The target is thiamine biosynthesis protein ThiS from Chlorobiales.

Target sequence: MTNQITLNGKVLPIERELTVVEFLRQQNISPDEKGIAIAINEAVINRRAWERVRIKANDRVEIVHATQGG

Starting nanobody, numbered sequentially along the chain: QVQLVESGGGLVQTGGSLRLSCAASGRTSSINAMGWFRQAPGKEREFVSSIILSDDRKFYANSVKGRFTISRDNAKNTVYLQMNSLKAEDTAVYYCAAGVIKNNRPLLEAEAKYWGQGTQVTVSS

In silico complex, binder last:
């Protein structure tokens, strides 16, 4: 039907390829926020690459906020 | 308490290989994930790889995927990082880290409760 990705297991439409920075802004997450990790198709995208790595149709995206153990 | 001790760092030429080891001791039942981070001079520490201890699910930074392999020895509470096809940009102090995570996901720096002292990896041309 439409181009789509999964975000944390939930289907989400995507109208075009987005950099990780652009995608985070769409999700109302500041690219400067600490304590988050981004994975695309099981590969972790370190913060220094967020401006160039793109999210594409059919990607599995995970945004993980840190939880303190113990 | 959990103590982590890294070994295996050193000087290697571009294209070479190194294998890092991280031995965990102490109350190792209190952790469920281990991993590797690295810090180059003047840069923030960054994720390299992690492994979930219950099922060996593995995660890699996109910059090392296909070149580095994380593994472990279940009997020894030891995690390894096999680093192949090394590049100058892999030069850093490599830190072993351990913590508790929920679900099947990478070990974040903020979730890493225990850290080793670091081992230097230097890649020269």
């Amino acid at each position: 039907m439409t181009n789509q990705i999964t975000l944390n297991g939930k289907v989400l439409p995507i109208e075009r390829e987005l950099t990780v920075v652009e995608f985070l802004r769409q999700q109302n997450i500041s690219p400067d926020e600490k304590g988050i990790a981004i994975a695309i198709n099981e590969a972790v995208i370190n913060r220094r690459a967020w401006e160039r790595v793109r999210i594409k149709a059919n990607d599995r995206v995970e945004i993980v906020h840190a939880t303190q153990g113990g | 308490q959990v103590q982590l001790v890294e070994s295996g760092g050193g000087l290697v030429q571009t294209g070479g290989s190194l294998r890092l080891s991280c031995a965990a001791s102490g109350r190792t039942s209190s952790i469920n994930a281990m991993g590797w981070f690295r810090q180059a001079p003047g840069k923030e520490r960054e994720f390299v790889s992690s492994i979930i201890l219950s099922d060996d699910r593995k995660f890699y930074a996109n910059s090392v995927k296909g070149r580095f392999t994380i593994s472990r020895d279940n009997a020894k509470n030891t995690v390894y990082l096999q680093m192949n096809s090394l590049k100058a940009e892999d030069t850093a102090v490599y830190y072993c880290a351990a913590g508790v995570i929920k679900n099947n996901r990478p070990l974040l720096e903020a979730e890493a409760k225990y850290w080793g002292q670091g081992t230097q990896v230097t890649v020269s041309s």

Nothing here is measured: all structures and effects on binding are computed predictions.

The first candidate puts leucine in place of Arg105 and asparagine in place of Glu111, both in the binder's CDR3. On this prediction, the pair would make binding weaker than for the template (the best design so far, here the starting nanobody). In the template, Arg105 lies against the target's Val64 and hydrogen-bonds to its His65 backbone, while Glu111 rests on the target's Ala66 and hydrogen-bonds to Thr67 and its backbone. The candidate has no reliable placement, and either edit could be responsible.

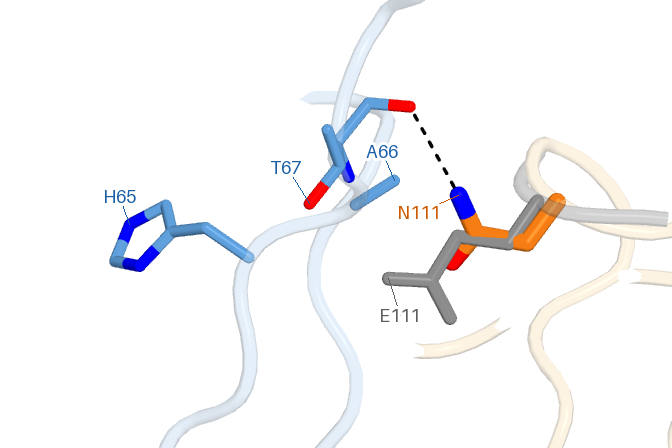
Asparagine in place of Glu111 near the target's His65, Ala66 and Thr67, with the old side chain gray, the new one orange and the target's residues blue. Throughout, dashed lines are the polar contacts of just the one model drawn; the text counts only contacts that most of the models share.

Edited with phenylalanine in place of Asn104 and tyrosine in place of Glu111, the binder is expected to bind less strongly. Asn104 only grazes the target's Glu62, so there is little to lose there. Tyrosine removes the carboxylate that engages the target's Thr67, which seems the likelier cost, but the position of this candidate is too uncertain to tell.

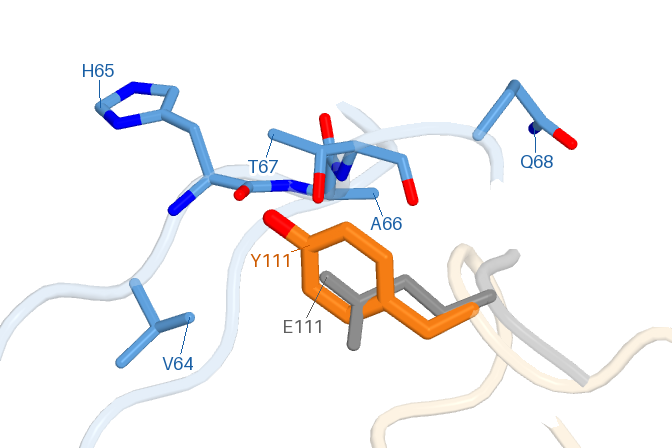
Tyrosine in place of Glu111, laid onto the template's pose beside target residues Val64 to Gln68.

Once threonine is in place of Val100 and isoleucine in place of Leu108, the binder is predicted to grip more tightly than the template does. Neither residue at 100 keeps a steady hold on the target. Ile108, like the leucine, sits against the target's Ala37, Val64 and Ala66. Its branch near the backbone may fit this nonpolar patch better, though the contacts do not show which edit helps. This candidate becomes the template.

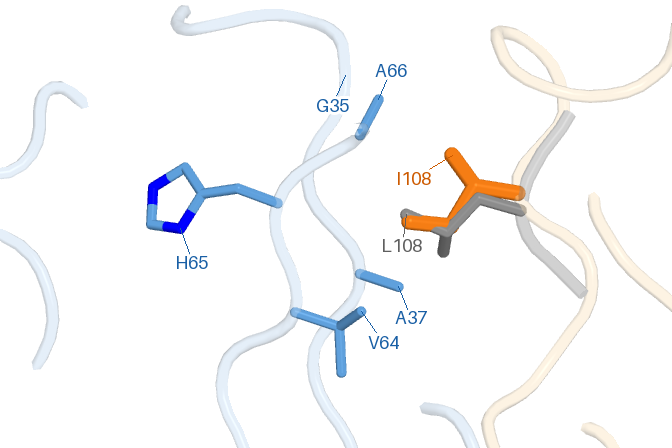
Isoleucine in place of Leu108 among the target's Gly35, Ala37, Val64, His65 and Ala66.

With lysine in place of both Arg105 and Pro106, modelled binding comes out far weaker, and no dependable pose emerges. Lysine keeps the charge at 105, but at 106 it replaces a compact ring lying on the target's Val44. A flexible, charged chain probably suits that nonpolar spot poorly and may loosen the loop, although neither edit is tried alone.

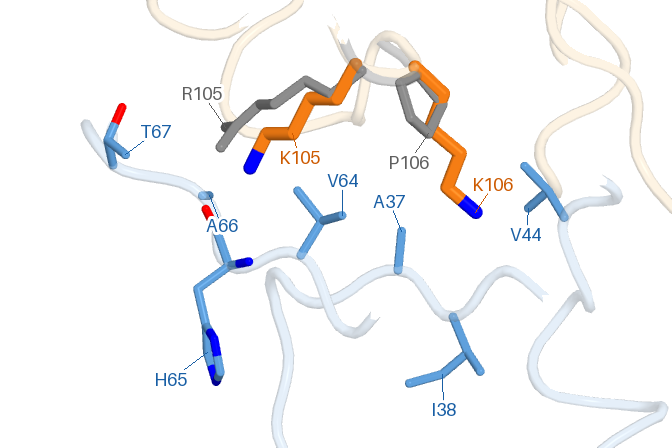
Lysines in place of Arg105 and Pro106, laid onto the template's pose near the target's Ala37, Val44 and Val64.

Glycine in place of Asp56, in CDR2, would leave predicted binding about the same. Neither residue is in lasting contact with the target, so the lost charge appears to matter little. The template keeps its aspartate.

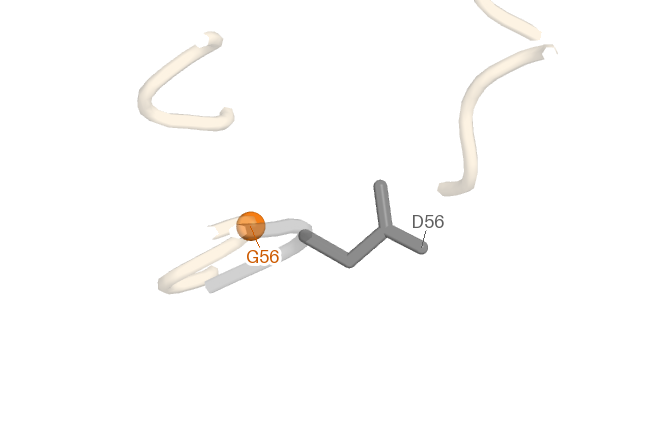
Glycine in place of Asp56, with no target residue close enough to draw.

Given leucine in place of Phe59 and glycine in place of Arg105, the binder is expected to bind more strongly. In CDR2, Leu59 leans on the target's Glu42, whereas phenylalanine had no steady partner. Gly105 gives up the arginine's hydrogen bond to the target's His65 and only skims Val64, but the binder's Lys102 now settles against the target's Thr67. Glycine may let CDR3 reseat itself, though the credit cannot be divided between the edits. Both pass into the template.

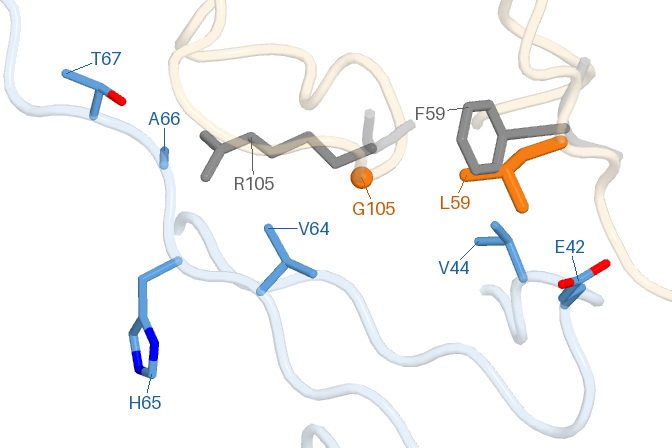
Glycine in place of Arg105 and leucine in place of Phe59, with the target's Glu42, Val44 and Val64 to Thr67.

Once leucine is in place of Glu111, the computed grip is far looser than the template's, and the binder has no convincing placement. Leucine could in principle cover the target's Ala66, but its side chain cannot hydrogen-bond to Thr67. Because this edit stands alone, it points to the glutamate as a polar anchor.

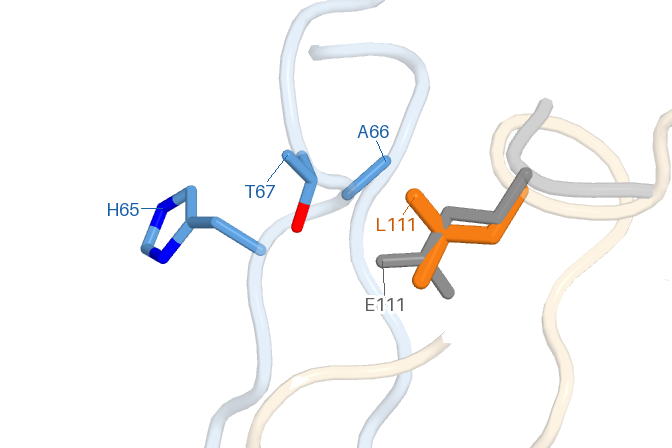
Leucine in place of Glu111, laid onto the template's pose by the target's His65, Ala66 and Thr67.

With glutamate in place of Ile108 and aspartate in place of Glu111, predicted binding comes out far weaker, with the pose unresolved. In the current template, Ile108 spreads over the target's Gly35 to Ala37 and Val64 to Ala66, a largely nonpolar surface where burying a charge should be costly. Aspartate keeps the charge at 111 but is a carbon shorter and may not reach the target's Thr67. Either problem could be enough.

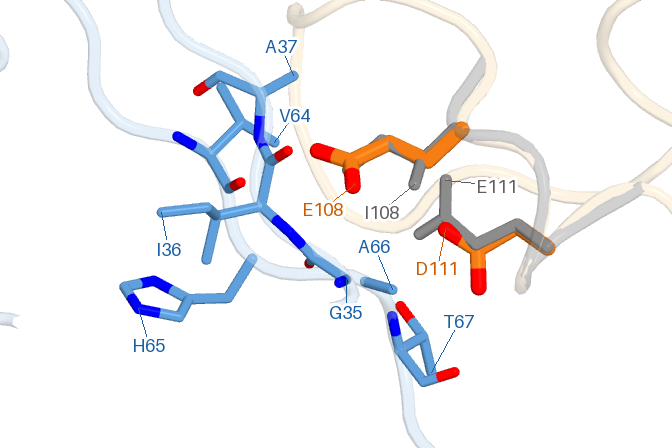
Glutamate in place of Ile108 and aspartate in place of Glu111, laid onto the template's pose by the target's Gly35 to Ala37 and Val64 to Thr67.

On this prediction, valine in place of Ile52 would make little difference to binding. This CDR2 position has no regular contact with the target before or after. The binder's Glu111 loses a hydrogen bond to the target's Thr67 but keeps the one to its backbone, with no evident cost. The template is unchanged.

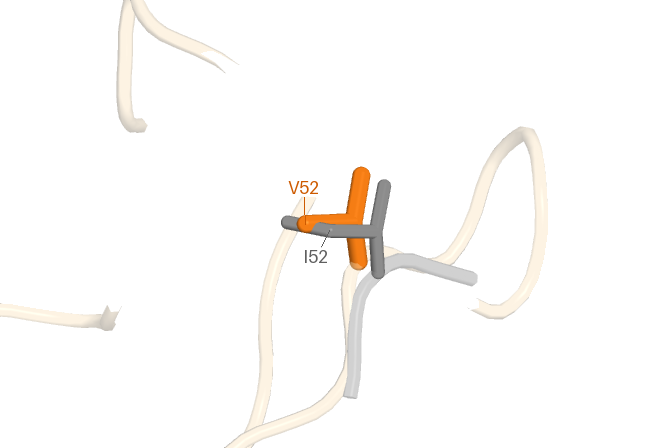
Valine in place of Ile52, with no target residue within drawing range.

If the binder takes glutamine in place of Lys102 and leucine in place of Asn103, it is expected to bind less strongly. Gln102 leaves the target's Thr67 and merely brushes Val64 and His65, while Leu103 loses the asparagine's light touch on Val64. The binder's framework Glu46 gains contact with the target's Arg48, which apparently does not make up for the losses in CDR3.

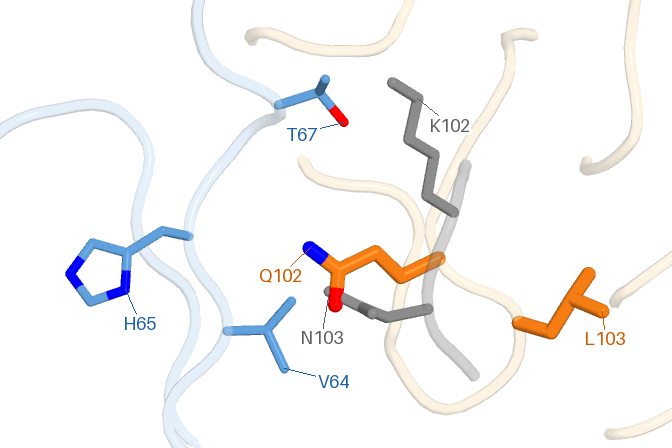
Glutamine in place of Lys102 and leucine in place of Asn103, with the target's Val64, His65 and Thr67.

With leucine in place of Asn103 as the only edit, the binder is predicted to grip far more loosely than the template does. Leucine now presses against the target's Val64, a seemingly good nonpolar match, yet the binder's Glu111 loses its hydrogen bonds to the target's Thr67, backbone included. In this candidate, a local gain seems to be paid for elsewhere in the loop. Why leucine costs less alongside Gln102 is unclear.

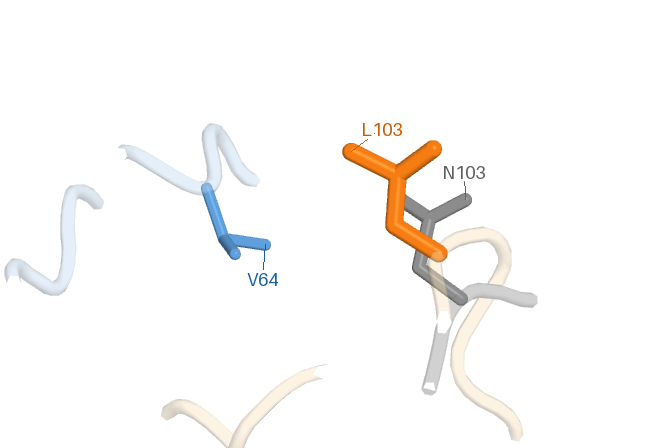
Leucine in place of Asn103 next to the target's Val64.

With arginine in place of Lys102 and glycine in place of Asn104, modelled binding comes out weaker. Arginine keeps the positive charge but makes only glancing contact with the target's Thr67, and position 104 has no steady partner either way. The binder's Ile108 also slips off the target's His65, and Glu111 loses a hydrogen bond to Thr67. The bulkier head group or the more flexible backbone may be shifting the loop.

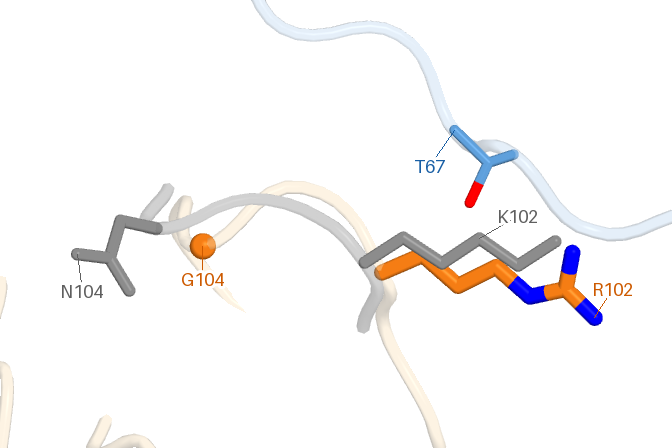
Arginine in place of Lys102 and glycine in place of Asn104, with the target's Thr67.

Leucine in place of Gly105 and lysine in place of Ala110 would make predicted binding far weaker. The small original residues lightly touch the target's Val64 and Ala66, respectively, and the candidate yields no trustworthy pose. Leucine may restrict a turn that glycine allows, or lysine may put charge beside a nonpolar surface, but the two cannot be separated.

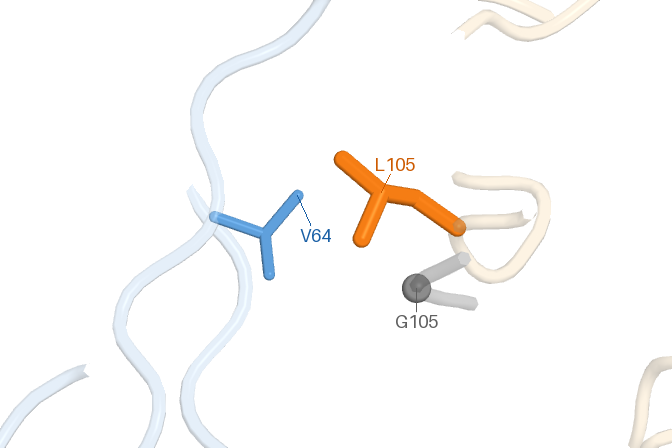
Leucine in place of Gly105, laid onto the template's pose near the target's Val64.

Edited with isoleucine in place of Ala110, the binder is expected to bind more strongly. Where alanine scarcely reaches the target's Ala66, isoleucine nestles against both Ala66 and Gly35. These small target residues leave room for a larger hydrophobic side chain, and filling that room probably explains the gain. The edit joins the template.

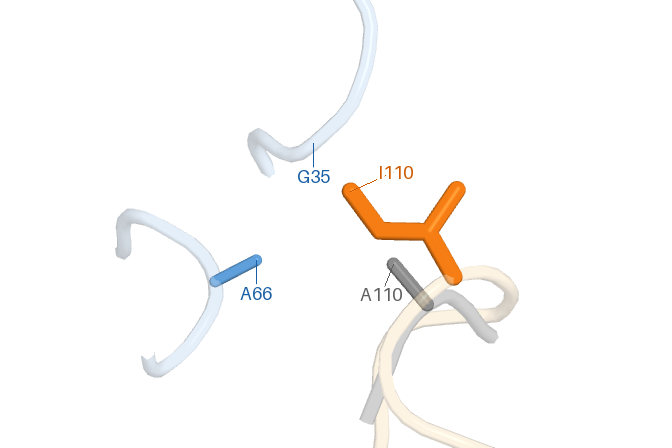
Isoleucine in place of Ala110 beside the target's Gly35 and Ala66.

Once serine is in place of Lys102, the computed grip is looser than the template's. By now Lys102 both lies along the target's Thr67 and forms a backbone hydrogen bond with it. Serine keeps neither and just grazes the target's Val44. Since the candidates with glutamine and arginine also lose close contact with Thr67, lysine's long, slender shape may be what fits.

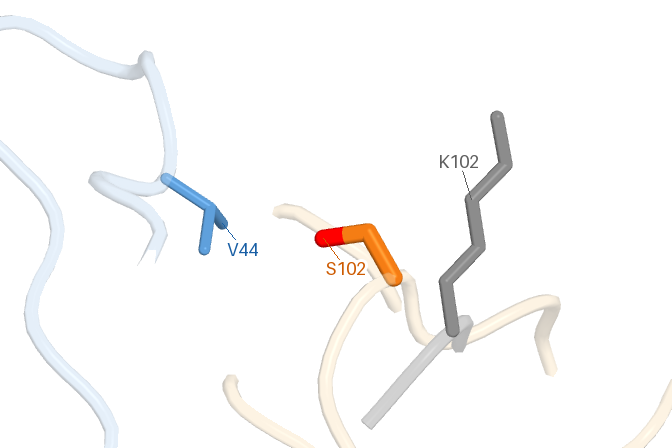
Serine in place of Lys102 near the target's Val44, with the old binder laid onto the new pose.

With serine in place of Thr100, predicted binding comes out about equal to the template's. Both residues have only a faint contact with the target's Thr67, so the methyl group seems to add little. Threonine stays.

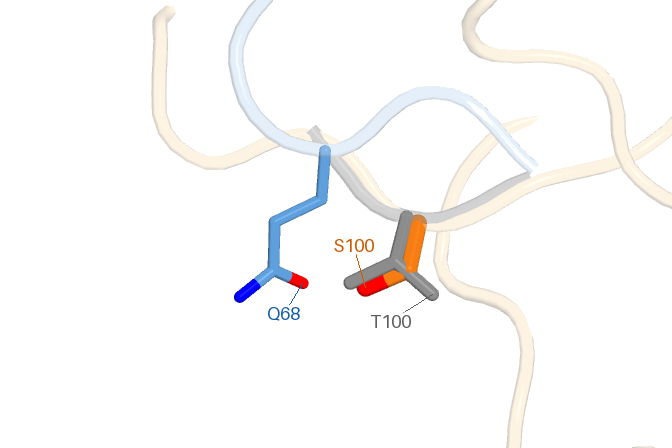
Serine in place of Thr100, with the target's Gln68.

On this prediction, serine in place of Arg57 would make binding far weaker. This CDR2 arginine forms a salt bridge with the target's Glu42 in the starting design, but in the template it only brushes Glu42 and Glu62. With serine, the binder adopts a different pose, in which position 57 is just within reach of the target's Lys34. A positive charge near those glutamates may help orient the binder, though such light contacts do not explain so large a loss.

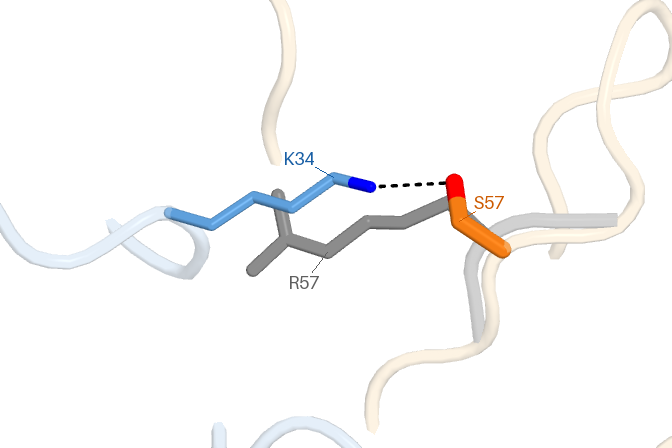
Serine in place of Arg57 near the target's Lys34, with the old binder laid onto the new pose.

The best design overall carries Leu59, Thr100, Gly105, Ile108 and Ile110. It is predicted to bind far more strongly than the starting nanobody, with a confidently modelled interface.

Its sequence: QVQLVESGGGLVQTGGSLRLSCAASGRTSSINAMGWFRQAPGKEREFVSSIILSDDRKLYANSVKGRFTISRDNAKNTVYLQMNSLKAEDTAVYYCAAGTIKNNGPLIEIEAKYWGQGTQVTVSS

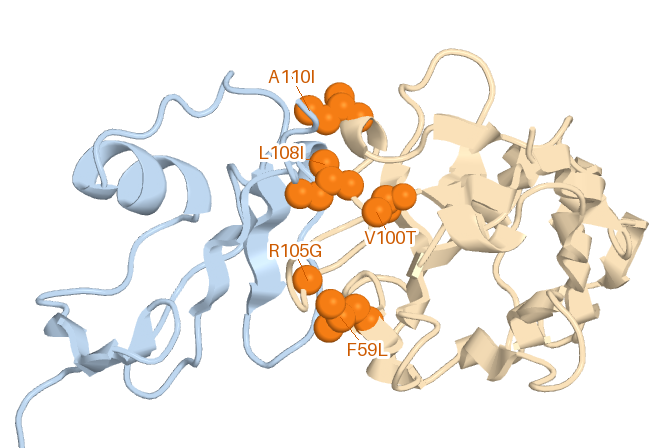
The whole final complex, with the target pale blue, the binder pale orange and the side chains that differ from the start as orange spheres.

Against this target, the predictions favor a CDR3 that covers a nonpolar patch and is pinned by hydrogen bonds at its edge. The binder's Pro106, Ile108 and Ile110 together cover the target's Gly35 to Ala37, Val44, Val64 and Ala66. The preference is for a compact ring at 106 and branched hydrophobic side chains at 108 and 110, and every candidate that brings a charge to these positions fares far worse, though always with a second edit. At the edge, the predictions favor glutamate at 111 and lysine at 102 to hold the target's Thr67, and asparagine at 103, which in the best design hydrogen-bonds to the target's His65 backbone. Glycine at 105 and leucine at 59 are favored as a pair, and arginine is worth keeping at 57.

The binder's framework, never edited here, supplies the rest. Tyr60 and Asn62 pair backbone to backbone with the target's Val44, and Phe47 rests on that same valine. Glu46 forms a salt bridge with the target's Arg48, despite the like charge of the binder's Arg38 nearby, and Lys65 hydrogen-bonds to the target's Asn41 backbone. Binder positions 52, 56 and 100 tolerate the smaller residues tried. The predictions argue most clearly against giving up Glu111, shortening Arg57 or Lys102 to serine, and adding hydrophobic contact at 103 at the expense of the hydrogen bonds to the target's Thr67.